# Reading a two-helix binder against a bacterial DUF86 protein

## The surface the binder covers

The target is a bacterial DUF86 domain-containing protein. The binder covers helical surface from two stretches of it, Arg5 to Arg23 and Arg122 to Glu139. Greasy residues such as Val9, Leu19, Val20, Val125 and Leu131 lie among charged ones: Arg5, Glu6, Arg10, Glu17, Arg23, Arg122, Asp132 and Glu139.

Target sequence: MPIDREVLVRKSSLIAEDLVRLRPLAELPADDYLSRVDAQLATERLLERMIGRMLDVNYHVAVELGGTAPRDFFESFLRMVELKALPPDFARQIAHAAGLRNRLAHEYNDIDPRLVHAAARRALVDIPAYLDHLHQFLETV

The binder is a 65-residue minibinder, two helices joined by a serine-rich loop. Every structure and every binding outcome here is calculated; none has been measured in a laboratory.

Starting binder: KKESEKEIRRFKSMKIMIKNLLSAVNSSSSSSSSNSETKKWDKALKRFLKWLAKELDKLIKKAQQ

Computed backbone of the complex, before any changes:
């Protein structure tokens, strides 16, 4: 069954759009970010949304090429390794970062904004790398 | 048919968004406290966005047939 490129193009385009929006917030000096509730709320929403869309992409690829849905977001990244869409070390790194961020957003009312700001700066590195691996993989299938 | 025209409009709208994102990434100065790691992944994002634009062109051509 051929992979549905339109769905992947659409979902990954939305990730790239949120990444461009995230960049000025992540690049704020720490003092400015900590003093601006609007910047903090926007950053949290963008990170949550980008993580969710990466998981949607992983699930779509895993089901279409592997035949079964991953059980959770950690497994979704490991399935991308099995399919050779992501390198093992990178997949573990980004899955851990995404899992930690998801736990902070869900389990804690008083998320330390310094941790969220650091996660945003890391996302400026990790998410473009994810997209780069993704498109290179899609050229092989 | 109207469904095909709607699909083409959607793809063209996405292509405009990708062009605007490429412009934003290109106009982002590397002098704004960015480091060499950030510059490397800006390149990766540009490669991805250029790839998306090509895929959208293919989808538009297919929908026009």

Each variant is compared with the template, the best design so far, which begins as the sequence above.

## From Leu21 to Arg47 on the binder

Problem: What is the binding consequence of the L21G/E55R variant for the target?

Solution: Sharply reduced binding is predicted, so the template stays. In the template, helix 1's Leu21 lies against the target's Ala16, Glu17 and Val20, while helix 2's Glu55 touches target Val9 but sits near the like-charged Glu139. The variant's modelled placement is too uncertain to read new contacts. Glycine removes a greasy side chain and tends to loosen a helix, which may contribute, but the two substitutions are not separated.

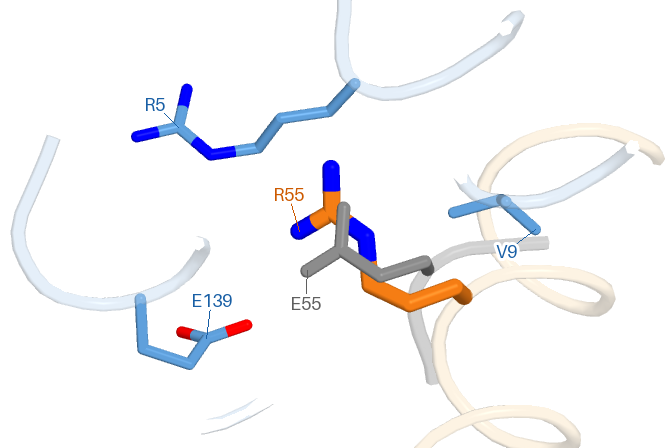
Close-up of E55R, with the old side chain in gray, the new one in orange and target residues Arg5, Val9 and Glu139 in blue. Only one of the repeated predictions is pictured each time, with dashes for its possible hydrogen bonds; a bond that most other predictions lack is treated as absent in the text.

Problem: Does S32R/E37D undermine what the template already does well against the target?

Solution: No, it is predicted to keep pace, and the template is retained. Loop residue Ser32 only grazes target Glu27, and Arg32 finds no lasting partner. On helix 2, Glu37 rests on target Val125; the shorter Asp37 hardly reaches it. The binder's Trp41 shifts from target Val125 and Ala129 towards Leu19, Arg23 and Leu124, which may offset the loss.

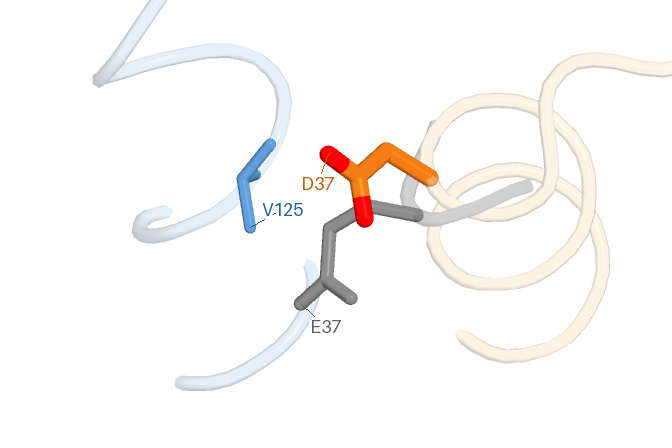
Close-up of E37D beside target residue Val125.

Problem: How would R47Y change the interaction with the target?

Solution: It would weaken it, by prediction, and the template does not change. Arg47, on helix 2, forms a salt bridge with target Asp132. Tyr47 holds no lasting contact there, although the binder's Leu52 gains one with target Ser12. The likely reason is charge: tyrosine is neutral and cannot replace arginine's attraction to an aspartate.

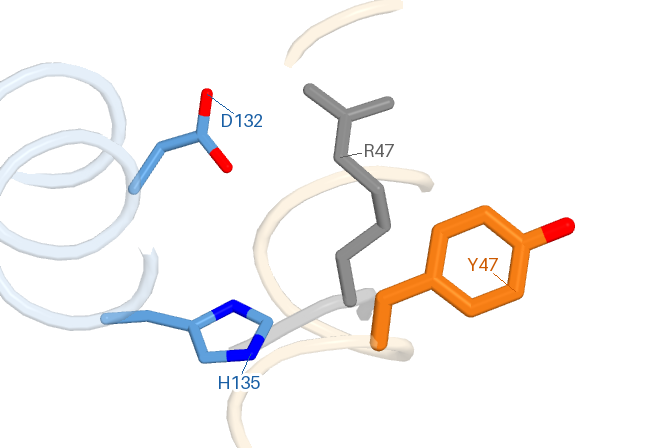
Close-up of R47Y with target residues Asp132 and His135.

Problem: What is the binding consequence of the K54R variant for the target?

Solution: Essentially unaltered binding is predicted, so K54R is not carried forward. Lys54, on helix 2, has no settled target contact, whereas Arg54 forms a salt bridge with target Glu139. The charges match, yet the new contact brings no predicted gain. One possible reason is that a salt bridge at an exposed position adds little, because water already serves both charges well.

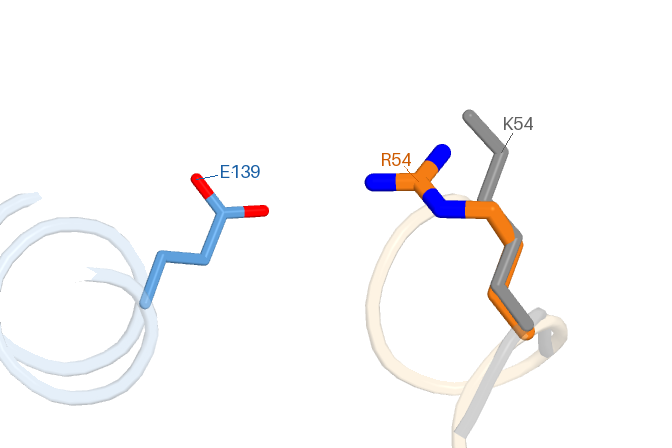
Close-up of K54R with target residue Glu139.

Problem: Does L21Y/R47A/F48M undermine what the template already does well against the target?

Solution: Yes, severely, according to the prediction, and the template stands. Three contacts are altered together: Leu21 against target Ala16, Glu17 and Val20; Arg47 paired with target Asp132; and helix 2's Phe48 against target Ser12, Leu131 and His135. The model cannot place the variant reliably, so its new contacts are unknown. Alanine certainly cannot keep the charge pairing, but the blame cannot be divided among the three.

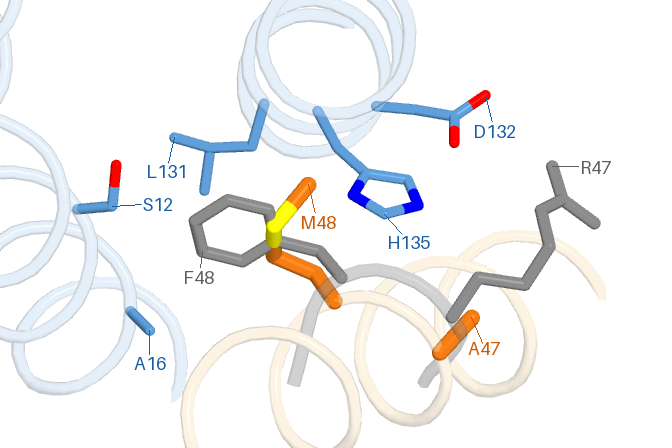
Close-up of R47A and F48M with target residues Ser12, Ala16, Leu131, Asp132 and His135.

Problem: How would E7D/R47Q change the interaction with the target?

Solution: It is expected to weaken it, leaving the template in place. On helix 1, Glu7 sits near the like-charged target Glu6; Asp7 has no lasting contact. On helix 2, Gln47 only brushes target Asp132, and the binder's Ala44 loses its contact with that residue too. Trp41 gains a hydrogen bond to the backbone of target Leu124, evidently without compensating. Losing arginine's positive charge is a plausible cause, though E7D is not tested apart.

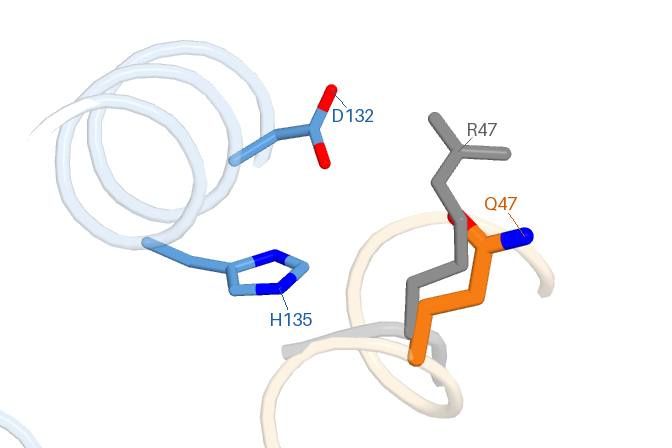
Close-up of R47Q with target residues Asp132 and His135.

## Around the target's Arg23 and Leu19

Problem: What is the binding consequence of the S28W variant for the target?

Solution: Enhanced binding is predicted, and S28W joins the template. Ser28, near the end of helix 1, merely grazes target Arg23. Trp28 lies against both Val20 and Arg23 of the target, while the binder's Glu37 loses its contact with target Val125. Tryptophan's broad aromatic surface probably covers the valine and the arginine's long side chain far better than a small serine can.

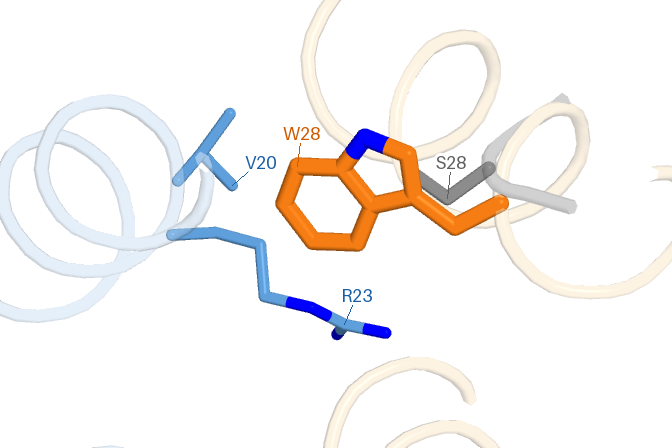
Close-up of S28W with target residues Val20 and Arg23.

Problem: Does W41V/W51L undermine what the template already does well against the target?

Solution: Yes, by a wide margin in the prediction, and the template is kept. Both positions are on helix 2. Trp41 covers target Val125, Pro128 and Ala129; Trp51 rests on His135 and Leu138 and hydrogen-bonds to Glu139. The variant has no reliable modelled placement. Removing two large aromatic side chains at once may cost too much buried surface, but which loss matters more remains open.

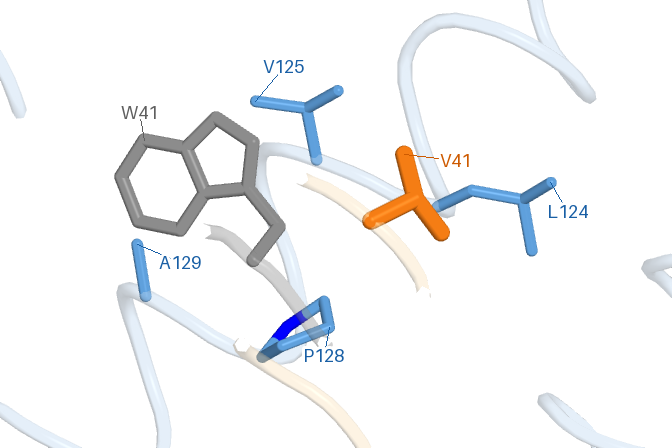
Close-up of W41V with target residues Leu124, Val125, Pro128 and Ala129.

Problem: How would E7K/L45F change the interaction with the target?

Solution: It would strengthen it, the prediction says, and both substitutions enter the template. Lys7 turns a like-charge clash with target Glu6 into a salt bridge. On helix 2, Leu45 touches only target Leu19, while Phe45 spans Ala16, Leu19, Val20 and Leu131. Opposite charge at one site and greasy bulk at the other both suit their surroundings, but the gain belongs to the pair.

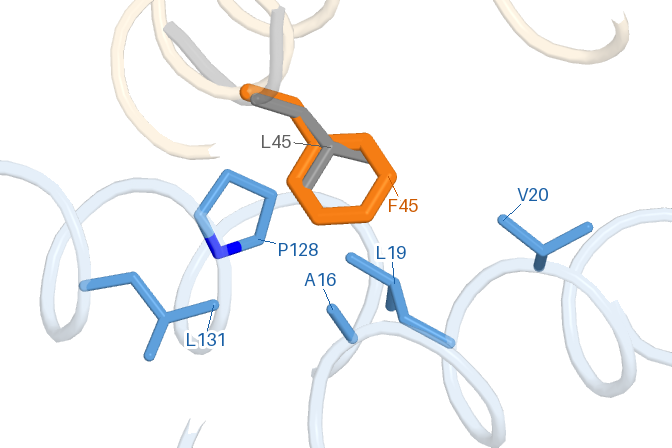
Close-up of L45F with target residues Ala16, Leu19, Val20, Pro128 and Leu131.

## Around the target's Val9 and Leu131

Problem: What is the binding consequence of the F48V/L56W variant for the target?

Solution: Enhanced binding is predicted, and the pair joins the template. On helix 2, Val48 gives up target Ser12 and His135 but keeps Leu131 and meets Asp132. Leu56 touches only target Val9; Trp56 covers Val9 and Arg10 and hydrogen-bonds to Ser13. Lys7 loses its salt bridge with Glu6, so that link is not essential to the gain. Tryptophan's size and its ability to hydrogen-bond may help, though the pair is not separated.

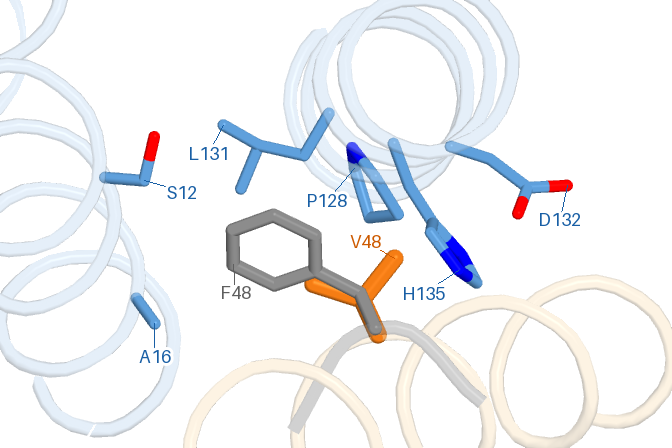
Close-up of F48V with target residues Ser12, Ala16, Pro128, Leu131, Asp132 and His135.

Problem: Does I18R/E55L undermine what the template already does well against the target?

Solution: Yes, the prediction is weaker binding, and the template holds. Ile18, on helix 1, rests on target Ser13; Arg18 finds no lasting contact. Glu55 now has a salt bridge with target Arg5 as well as its contact with Val9, and Leu55 keeps only Val9. A charged side chain without a partner is a plausible cost at position 18, but the variant does not isolate it.

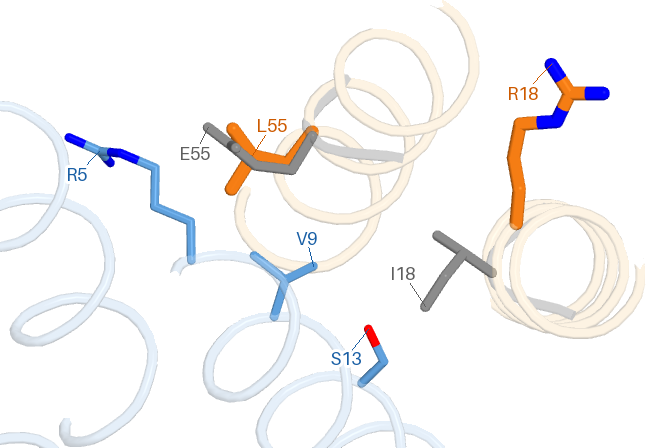
Close-up of I18R and E55L with target residues Arg5, Val9 and Ser13.

Problem: How would L59F change the interaction with the target?

Solution: It likely wouldn't change it, by prediction, so the template keeps Leu59. This residue, late in helix 2, rests on target Glu6. Phe59 reaches Arg5, Glu6 and Val9, while the binder's Met14 loses target Leu14. That loss may cancel the benefit of the larger ring.

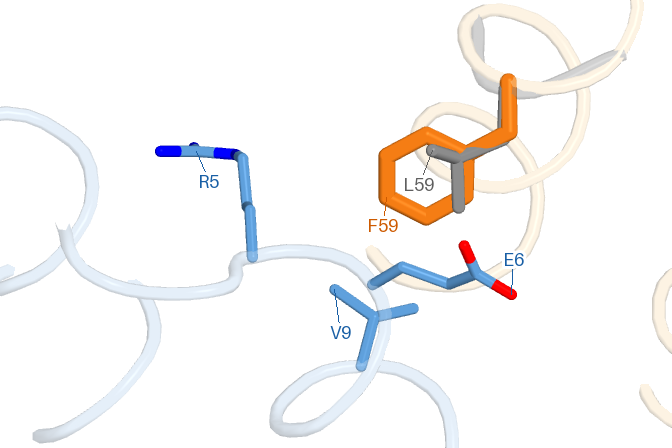
Close-up of L59F with target residues Arg5, Glu6 and Val9.

Problem: What is the binding consequence of the W41A/E55M/L59F variant for the target?

Solution: Enhanced binding is predicted, and all three substitutions enter the template. Trp41 now only skims target Leu124, Val125 and Pro128; the small Ala41 sits against Val125. Nearby, the binder's Glu37 regains Val125 and forms a salt bridge with target Arg122. Met55 loses the charge pairing with Arg5 but still touches Arg5 and Val9, and Phe59 again reaches Arg5, Glu6 and Val9. An uncharged Met55 also avoids repulsion from target Glu139, which may help. L59F alone brings no predicted gain, so W41A, E55M or the combination must matter.

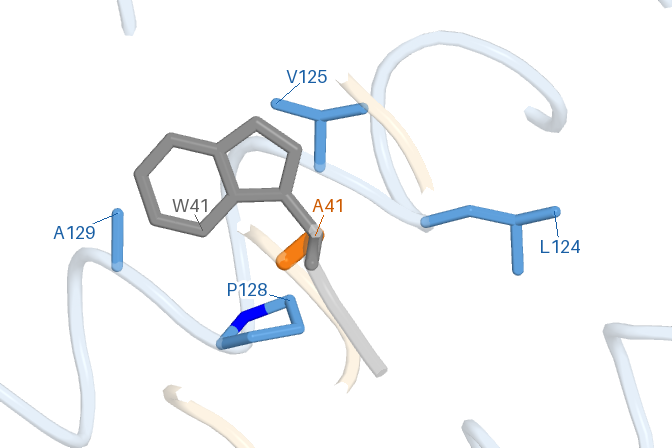
Close-up of W41A with target residues Leu124, Val125, Pro128 and Ala129.

## The charged rim and helix 1

Problem: Does N35S/D42E/K54R undermine what the template already does well against the target?

Solution: No, it is predicted to keep pace, and the template is unchanged. In the loop, neither Asn35 nor Ser35 has a lasting target contact. On helix 2, Glu42 preserves Asp42's salt bridge with target Arg23, and Arg54 only grazes His135. Keeping the negative charge at position 42 probably explains the small effect.

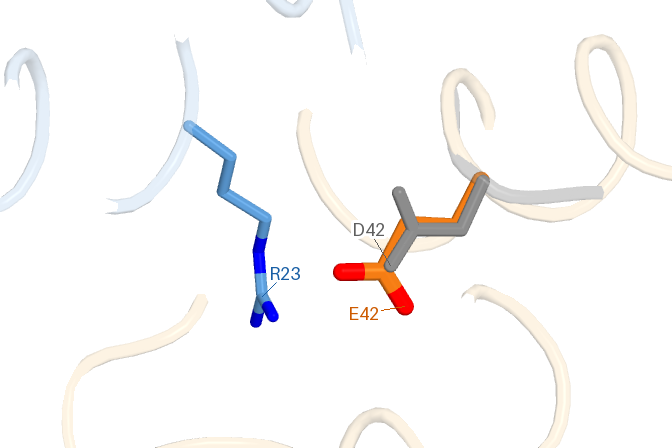
Close-up of D42E with target residue Arg23.

Problem: How would A24T/E37A change the interaction with the target?

Solution: It likely wouldn't change it, the prediction suggests, and the template remains. On helix 1, Thr24 makes a fuller contact with target Val20 than Ala24 does. On helix 2, Ala37 loses the salt bridge with Arg122 and hardly reaches Val125. The gain and the loss may balance.

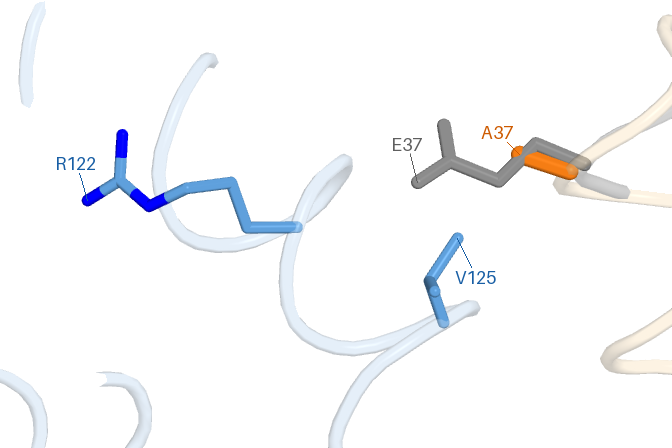
Close-up of E37A with target residues Arg122 and Val125.

Problem: What is the binding consequence of the L21A/S30K variant for the target?

Solution: Unaltered binding is predicted, and the template is not replaced. Ala21 only skims target Val20, losing Leu21's contacts with Ala16 and Glu17. Neither Ser30 nor Lys30, at the end of helix 1, has a lasting target contact. Met14 gains target Arg10, but the contacts do not fully explain why so little changes.

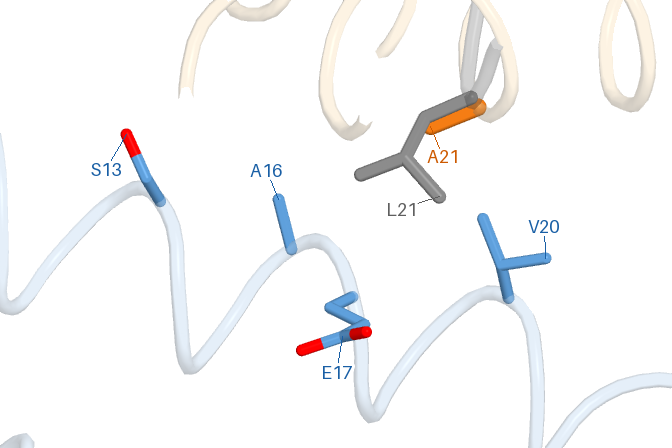
Close-up of L21A with target residues Ser13, Ala16, Glu17 and Val20.

The best design overall is therefore the template completed by W41A/E55M/L59F, predicted to bind far better than the starting binder.

Final binder: KKESEKKIRRFKSMKIMIKNLLSAVNSWSSSSSSNSETKKADKAFKRVLKWLAKMWDKFIKKAQQ

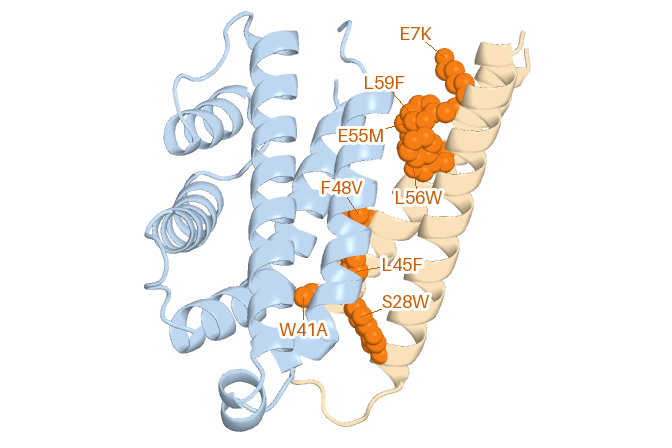
The whole final complex, with the target in pale blue, the binder in pale orange and the side chains that differ from the start as orange spheres.

## What this target wants from a binder

The predictions favor broad, greasy side chains over the target's Val9, Leu19 and Val20. Trp28 has the clearest support, since it improves the prediction alone. Phe45 and Trp56 suit their surroundings but arrive with partners, so their separate worth is unproven. At position 41, small Ala suffices beside Val125 in the final setting.

Charge matters most clearly at position 47. Arginine pairs with target Asp132, and every variant that replaces it is predicted to do worse, including tyrosine alone. Position 42 should stay negative to face Arg23; Asp and Glu appear interchangeable. Extra salt bridges are less dependable: Arg54 adds nothing noticeable, and Glu37 can be replaced without a clear predicted loss.

At position 55, Met fits the best design, while Arg and Leu appear only in weaker combinations. At position 21, Leu is a sound choice and Ala is tolerated, but Gly and Tyr occur in variants that fare far worse. It also seems prudent to avoid an unpartnered charge at position 18 and the joint loss of Trp41 and Trp51, though neither warning is isolated to one substitution.